# Reading a nanobody interface, change by change

The target is a transglutaminase domain-containing protein from Alphaproteobacteria; the sequence shown may be one domain of it. The binder is a nanobody, numbered sequentially along the chain.

Target sequence: MSIVAPSKVELERIAVDVRRFLEGIWPAWHKLRGRPLPDPLSIGTCQTSSLFLATVLQEYGFDARVEQGNDPAQDEGFFNDGRWHGHAWVVCGGWIVDVSADQFGCPPVNIEQENAARYRKGSEDTAFDVAKQQRHRLVNAALSEWSKNS

Starting binder sequence: QVQLQESGGGLVQAGGSLRLSCTASGRTDSILRMGWFRQAPGKEREFVATVRFIINRTDYADSVKGRFTISRDNAKNTVYLQMNSLKPEDTAVYYCAARAFSIDVVRNEYDYWGQGTQVTVSS

The two are predicted to dock like this:
Amino acid sequence: MSIVAPSKVELERIAVDVRRFLEGIWPAWHKLRGRPLPDPLSIGTCQTSSLFLATVLQEYGFDARVEQGNDPAQDEGFFNDGRWHGHAWVVCGGWIVDVSADQFGCPPVNIEQENAARYRKGSEDTAFDVAKQQRHRLVNAALSEWSKNS
Amino acid sequence: QVQLQESGGGLVQAGGSLRLSCTASGRTDSILRMGWFRQAPGKEREFVATVRFIINRTDYADSVKGRFTISRDNAKNTVYLQMNSLKPEDTAVYYCAARAFSIDVVRNEYDYWGQGTQVTVSS
Repeated sequence: MSIVAPSKVELERIAVDVRRFLEGIWPAWHKLRGRPLPDPLSIGTCQTSSLFLATVLQEYGFDARVEQGNDPAQDEGFFNDGRWHGHAWVVCGGWIVDVSADQFGCPPVNIEQENAARYRKGSEDTAFDVAKQQRHRLVNAALSEWSKNS
Repeated sequence: QVQLQESGGGLVQAGGSLRLSCTASGRTDSILRMGWFRQAPGKEREFVATVRFIINRTDYADSVKGRFTISRDNAKNTVYLQMNSLKPEDTAVYYCAARAFSIDVVRNEYDYWGQGTQVTVSS
């Protein structure tokens, strides 16, 4: 098995390109949910954005996975302003790579060591099957569009 | 589900050329990469070449670099393996393989496999 460990610089370069692409498609994702566009546009997209990023990183040959914490009452997710918020991110090669933490005041691409205290992984994904299927369809369509622009 | 069908195998003289084709059908919009593997009698299946659709990257085994070229049809449903300067040691069953997008992101594995096509290189 030829899993290659990425450098932080490599991860940042890819994540910046992914973030720029996602900014262009987030309005369409929000429209499909019947909601006004949030500010920043990353709000409400963390699971789907992380799945997209992890898939791109996997194709570069990196061992990327999605992690998440969905229950603030269990002190999981992302810690901001004295409390926990539900959130999802990518872990790859010992790094957290987060393209949706600007909603918490981070840079548009936030990269931290895997053990960063602001991130706490929770239990397994408890989303309903319908929500997981929708996420898959959105990511699959985004991957198709991404390949046209590469 | 994705189905893969190889064609173009056969018998060829050493130093000759052959082009293999692999056509994907079914849920082809989810395919992330396609590749070729081969297996000679009594040996382990080995990687030959891959094309990764979403990053536009091709990779080759060292043993075939400079002789084999993987390419993709504009329609995205077919990949080719152009095999030049063939040697007797290239004799094998050649398999097409594909990786499709999955909600559970997994490592660099292939999900679907063709039936294989025999390539025989005579001296």

Structures and outcomes here are computed, not measured: each candidate is judged from a model of its complex and how good the interface in that model looks.

## CDR3 and its neighbours

The first candidate is F101V/R107H, two changes in CDR3. In the event of F101V/R107H, affinity for the target will probably decrease sharply, so the starting design remains the current lead. In that lead, the binder's Phe101 lies against the target's Leu51, Thr55, His136, Val139, Asn140 and Leu143, while Arg107 has no lasting contact. The model of the variant does not settle into a trustworthy arrangement. Val is smaller and lacks the aromatic ring, so it probably fills this site less well, though the paired R107H change clouds the verdict.

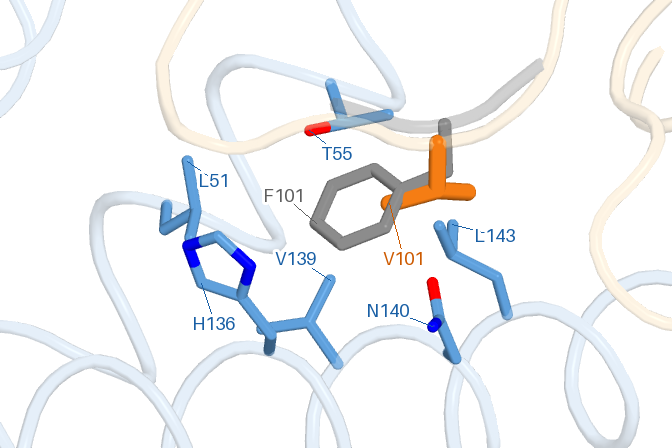
Close-up of F101V, with the old side chain in gray, the new one in orange and the target's Leu51, Thr55, His136, Val139, Asn140 and Leu143 in blue. The close-ups each come from a single predicted structure, whose polar contacts are dashed; the description keeps to bonds found in a majority of the models.

The next candidate joins a CDR1 change to a CDR3 change, S30D/R99N. In this binder, S30D/R99N strongly reduces predicted binding, and the current lead stays. The binder's Ser30 only grazes the target's Asn140, whereas Asp30 forms a hydrogen bond with it. Arg99 has a slight contact with the target's Glu59, and Asn99 has no steady one. Ile54 also gains contact with Leu143. These modest shifts do not explain so large a drop, and they show that one added hydrogen bond need not mean a better predicted interface.

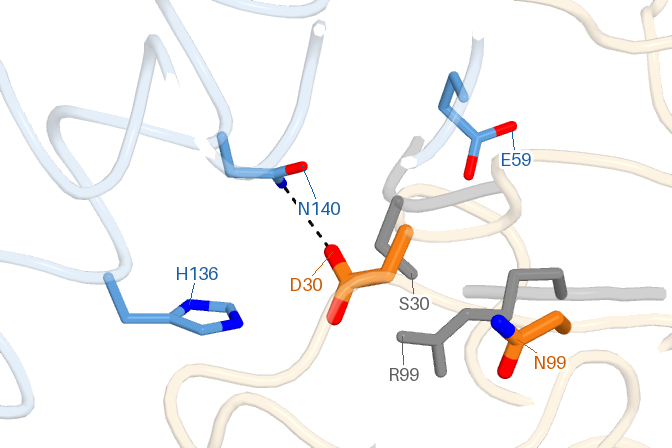
Close-up of S30D/R99N with the target's Glu59, His136 and Asn140.

R52Y/I103R pairs a change in CDR2 with one in CDR3. The R52Y/I103R change seems to help, a plain gain in the predictions, and both changes are carried forward in a new current lead. The binder's Arg52 holds the target's Glu59 through a salt bridge and a hydrogen bond to its backbone; Tyr52 instead rests its side chain against Glu59. At 103, Ile and Arg both lie against Lys132 and His136. Elsewhere, Leu32 picks up Thr55, and Arg57 a hydrogen bond to the backbone of Tyr60. A broad aromatic ring may suit the surface around Glu59, but this pair alone cannot show which change matters.

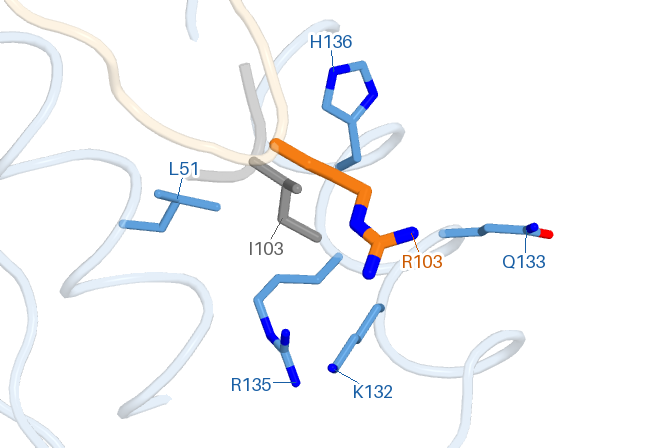
Close-up of I103R with the target's Leu51, Lys132, Gln133, Arg135 and His136.

## CDR1 and CDR2 around Glu59 and Asn140

R57H is a single change in CDR2. In the event of R57H, affinity for the target will probably decrease by a wide margin, and the current lead is kept. The binder's Arg57 side chain makes hydrogen bonds to the backbone of the target's Glu59 and Tyr60. With His57, the model offers no dependable placement of the binder. His is shorter than Arg, so it may not reach the same partners.

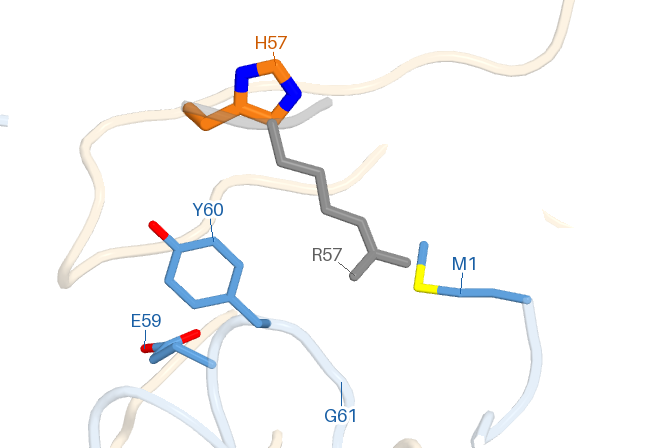
Close-up of R57H with the target's Met1, Glu59, Tyr60 and Gly61.

S30M returns to CDR1, this time with a nonpolar residue. In this binder, S30M boosts predicted binding, a plain gain, and Met30 joins Tyr52 and Arg103 in the current lead. Where Ser30 only brushes the target's Asn140, Met30 makes a hydrogen bond to it through its own backbone and sets its side chain against Leu143 and Ser144. Neighbouring Asp29 gives up its hydrogen bond to Asn140. The likely advantage is Met's longer, nonpolar side chain, which offers Leu143 a matching surface.

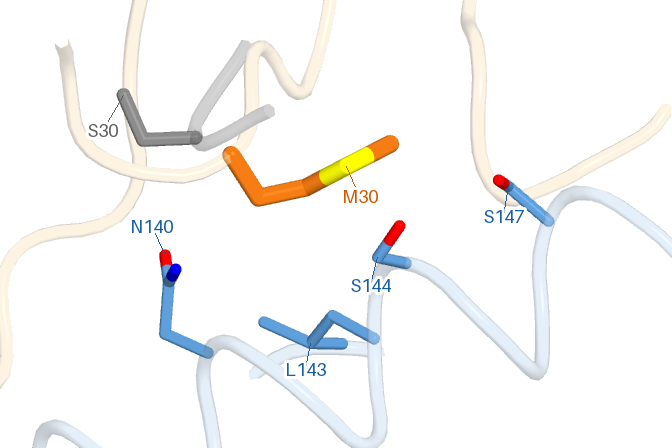
Close-up of S30M with the target's Asn140, Leu143, Ser144 and Ser147.

R33N, also in CDR1, swaps a charged side chain for a neutral polar one. The R33N change seems to hurt badly in the predictions, so the current lead stands. The binder's Arg33 forms a salt bridge with the target's Glu59. Asn33 has no charge with which to replace it, and the modelled complex loses its well-defined arrangement. The missing charge pair is the simplest explanation.

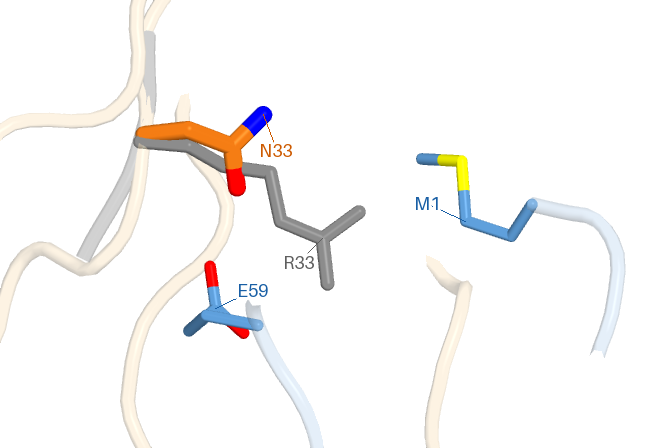
Close-up of R33N, laid onto the earlier design's pose, with the target's Met1 and Glu59.

D29L/Y52L puts Leu at one position in CDR1 and one in CDR2. In the event of D29L/Y52L, affinity for the target will probably decrease greatly, and neither change is kept. The binder's Asp29 gives up a hydrogen bond to the target's His136, leaving Leu29 with a faint contact to Asn140. Tyr52 lies against Glu59, but Leu52 only skims Glu59 and Met1. Arg57 also loses its hydrogen bonds to the backbone of Glu59 and Tyr60, although Thr28 gains one to Asn140 through its own backbone. Leu is nonpolar and has no ring, so it probably replaces neither residue well; the two effects cannot be separated.

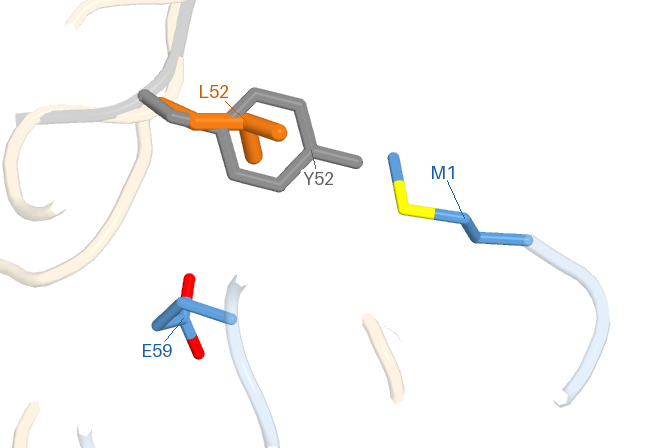
Close-up of Y52L with the target's Met1 and Glu59.

I55L is a subtle change in CDR2, between two side chains of equal size. In this binder, I55L strongly reduces predicted binding, leaving the current lead in place. Both Ile55 and Leu55 sit against the target's Glu59 and Tyr60. The losses are elsewhere: Met30 leaves Leu143, Ile54 leaves Thr55, and Arg57 drops its hydrogen bond to the backbone of Tyr60. Ile and Leu branch at different points, so the fit here may be sensitive to side-chain shape.

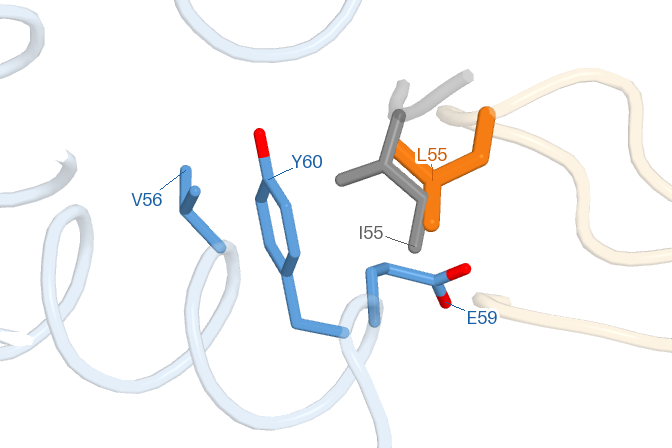
Close-up of I55L with the target's Val56, Glu59 and Tyr60.

## CDR1 and the length of CDR3

M30E/N108P combines an acidic residue in CDR1 with a proline in CDR3. The M30E/N108P change seems to hurt, and by a large margin in the predictions; the current lead keeps Met30 and Asn108. Glu30 gains a hydrogen bond to the target's His136 but gives up Met30's backbone hydrogen bond to Asn140 and its contacts with Leu143 and Ser144. Ile54 also loses Thr55 and Trp146. Residue 108 has no steady target contact either way. A charged side chain is probably a poorer match for Leu143 than Met, though N108P may share the blame.

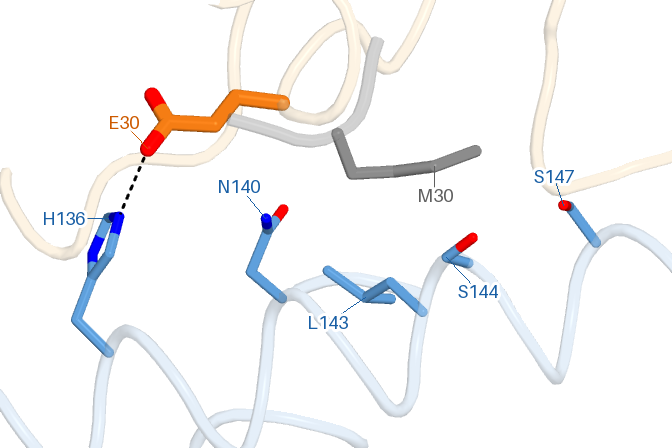
Close-up of M30E with the target's His136, Asn140, Leu143, Ser144 and Ser147.

R103I restores the starting residue at one CDR3 position while keeping Tyr52 and Met30. In the event of R103I, affinity for the target will probably stay put, so the change is not adopted. The binder's Arg103 lies against the target's Lys132, while Ile103 touches Leu51, Lys132, Arg135 and His136. The wider contact brings no clear predicted benefit. This also suggests that I103R contributed little to the earlier gain, and that R52Y accounts for most of it.

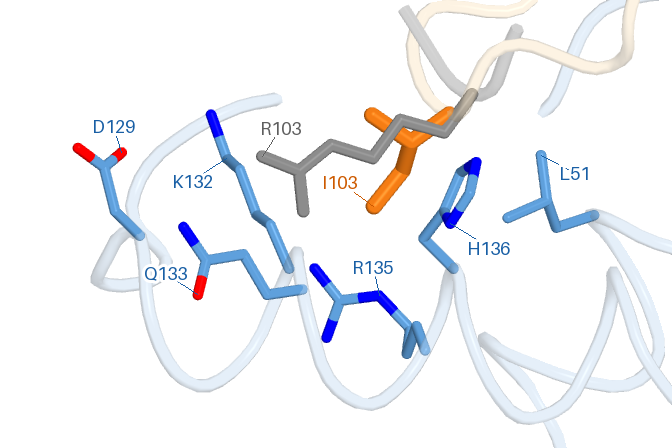
Close-up of R103I with the target's Leu51, Asp129, Lys132, Gln133, Arg135 and His136.

R57L/V106Y changes CDR2 and CDR3 together. In this binder, R57L/V106Y greatly reduces predicted binding, and the current lead holds. The model moves the binder to a different place on the target: Leu57 now meets Pro27 and Lys31, and Tyr106 meets Glu23, Pro40 and Leu41. Arg57's hydrogen bonds to the backbone of Glu59 and Tyr60 are gone, along with Val106's slight contact with Gln58. Leu's nonpolar side chain cannot make those hydrogen bonds, which may loosen the original placement, but V106Y could also contribute.

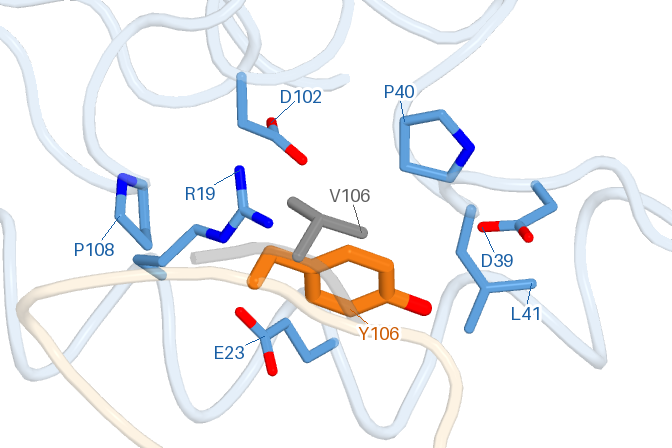
Close-up of V106Y, with the old binder laid onto the new pose and the target's Arg19, Glu23, Asp39, Pro40, Leu41, Asp102 and Pro108.

R103W/Y110G makes two changes in CDR3, adding one aromatic ring and removing another. The R103W/Y110G change seems to hurt severely in the predictions, and the current lead is unchanged. The binder's Arg103 rests on the target's Lys132, while Tyr110 has no steady target contact. The variant's model gives no reliable position for either new residue. The contacts do not show which change is responsible.

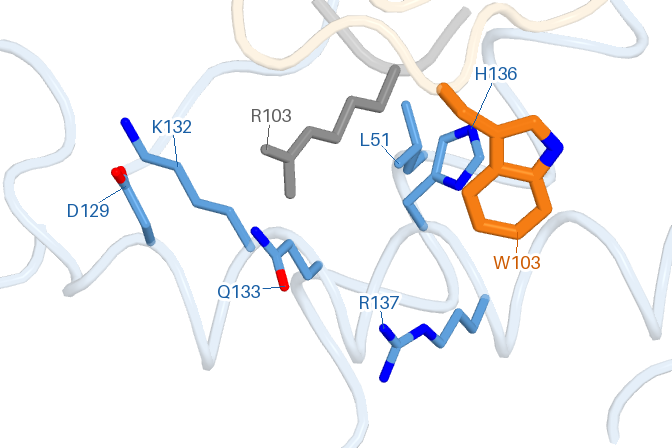
Close-up of R103W, laid onto the earlier design's pose, with the target's Leu51, Asp129, Lys132, Gln133, His136 and Arg137.

R99K/N108S makes two mild substitutions in CDR3, and the first preserves positive charge. In the event of R99K/N108S, affinity for the target will probably decrease substantially, so Arg99 and Asn108 stay. Arg99 has only a light contact with the target's Glu59, and Asn108 has none that lasts. The model nonetheless becomes too uncertain to read, and the earlier contacts do not say why.

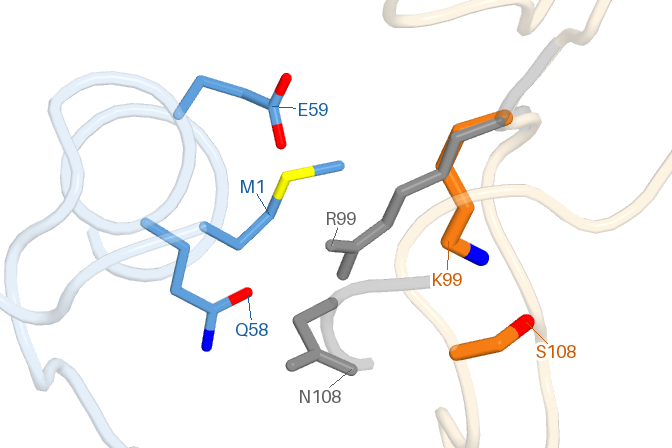
Close-up of R99K/N108S, laid onto the earlier design's pose, with the target's Met1, Gln58 and Glu59.

R99Y tests the same CDR3 position on its own. In this binder, R99Y markedly reduces predicted binding, and the current lead remains. Arg99's light contact with the target's Glu59 is replaced by no arrangement that can be trusted. Because the change stands alone, the loss can be assigned to position 99, yet so slight a contact does not explain its size.

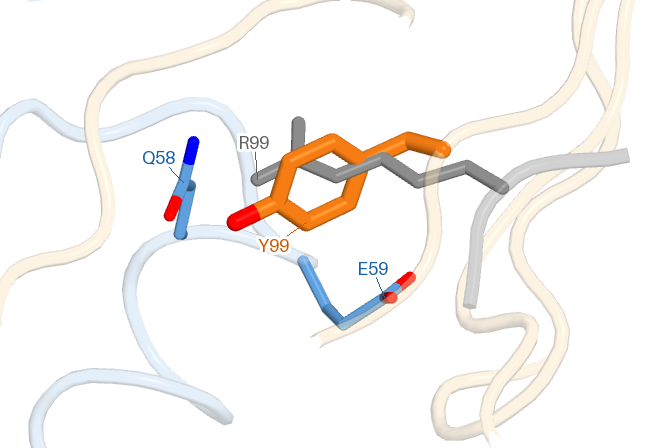
Close-up of R99Y with the target's Gln58 and Glu59.

## Contacts shared across the three loops

I54P/V106P introduces proline in both CDR2 and CDR3. The I54P/V106P change seems to hurt, with a large predicted loss, and the current lead is retained. The binder's Ile54 lies against the target's Thr55, Val56, Glu59 and Trp146, and its backbone makes a hydrogen bond to Trp146. Val106 merely grazes Gln58. No dependable contacts can be read for the variant. Proline is stiffer than Ile and may not support the same set of contacts, though V106P could also play a part.

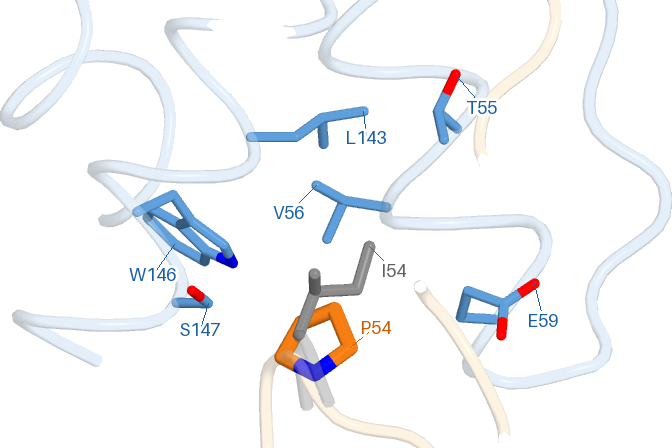
Close-up of I54P, laid onto the earlier design's pose, with the target's Thr55, Val56, Glu59, Leu143, Trp146 and Ser147.

Y52P/F101I removes an aromatic ring from CDR2 and another from CDR3. In the event of Y52P/F101I, affinity for the target will probably decrease heavily, and both rings stay in the current lead. Tyr52 covers part of the target's Glu59, and Phe101 reaches Leu51, Thr55, His136, Val139, Asn140 and Leu143. The variant has no clear modelled placement. Losing both flat, broad side chains is a plausible cause, but the pair does not reveal how much each one matters.

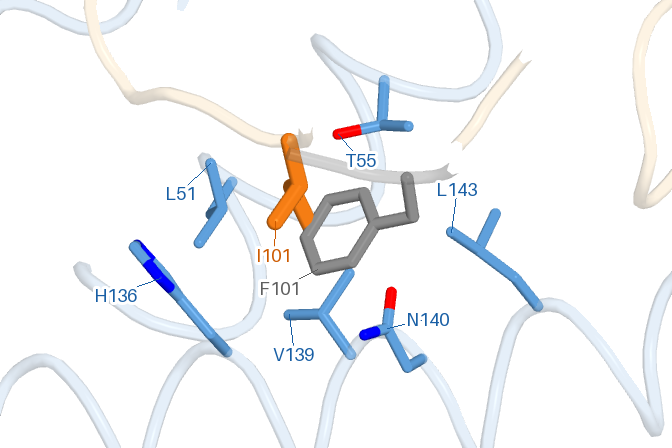
Close-up of F101I with the target's Leu51, Thr55, His136, Val139, Asn140 and Leu143.

L32H/I55V alters nonpolar residues in CDR1 and CDR2. In this binder, L32H/I55V sharply reduces predicted binding, so neither change is adopted. The binder's Leu32 sits against the target's Thr55 and Glu59, and Ile55 against Glu59 and Tyr60. The model no longer supports a definite arrangement. His is more polar than Leu, and Val is smaller than Ile, so nonpolar contact probably shrinks; the share of each change is unknown.

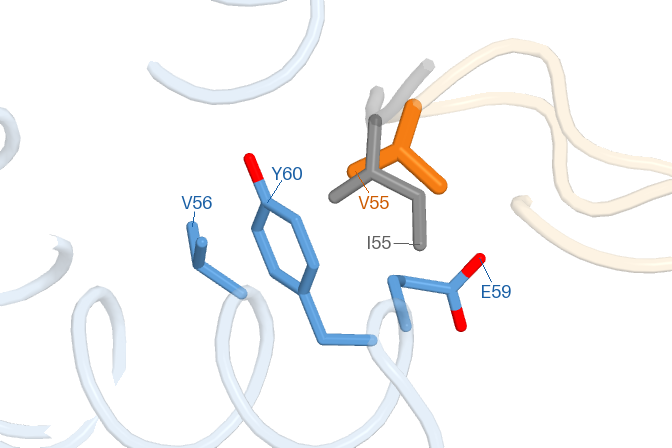
Close-up of I55V with the target's Val56, Glu59 and Tyr60.

R33V places a nonpolar residue at the CDR1 position that pairs with the target's Glu59. The R33V change seems to hurt greatly in the predictions, and the current lead keeps Arg33. Val33 cannot form Arg33's salt bridge, and the modelled complex loses its firm arrangement. As with R33N, loss of the positive charge is the likeliest reason.

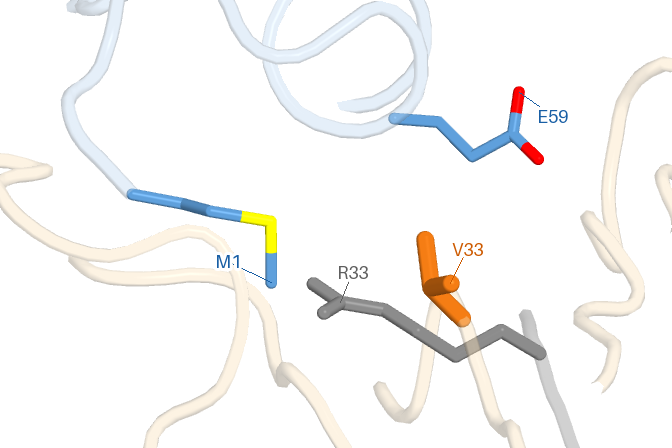
Close-up of R33V with the target's Met1 and Glu59.

The overall best design therefore carries S30M, R52Y and I103R, and its predicted binding is far better than that of the starting binder.

Best binder sequence: QVQLQESGGGLVQAGGSLRLSCTASGRTDMILRMGWFRQAPGKEREFVATVYFIINRTDYADSVKGRFTISRDNAKNTVYLQMNSLKPEDTAVYYCAARAFSRDVVRNEYDYWGQGTQVTVSS

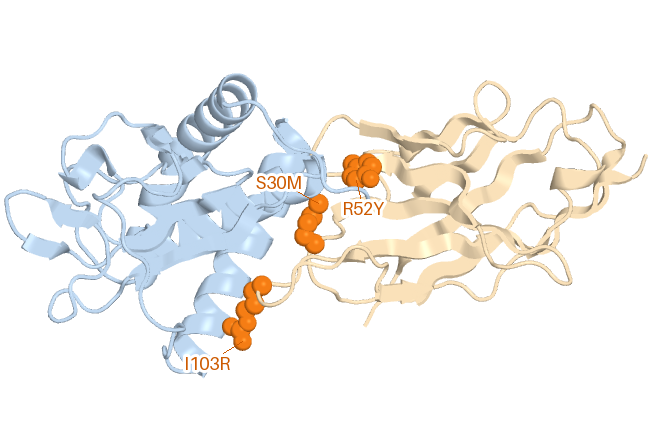
The whole final complex, with the target in pale blue, the binder in pale orange and the side chains that differ from the start as orange spheres.

## What this target wants from a binder

The predictions favor a positive charge facing the target's Glu59. Arg33 supplies it, and both neutral replacements, tested alone, are predicted to be much worse. Arg57 should also stay: its side chain holds the backbone of Glu59 and Tyr60, and R57H alone brings a large predicted loss.

Around these anchors, the predictions favor close-fitting nonpolar and aromatic side chains. Ile55 appears sensitive even to a swap for Leu. Met30 suits the area near Asn140 and Leu143, while the acidic residues tried there fare badly, though always alongside another change. Tyr52 against Glu59 and Phe101 among Leu51, His136 and Leu143 look valuable, as do Leu32 and Ile54, but the evidence against their replacements comes only from paired changes.

Position 103 is more forgiving: Arg and Ile are predicted to perform about equally, while Trp was tried only beside Y110G. Arg99 is worth keeping even though its contacts do not explain why. The predictions advise against removing Arg33 or Arg57, reshaping Ile55, or judging a change by its number of contacts alone.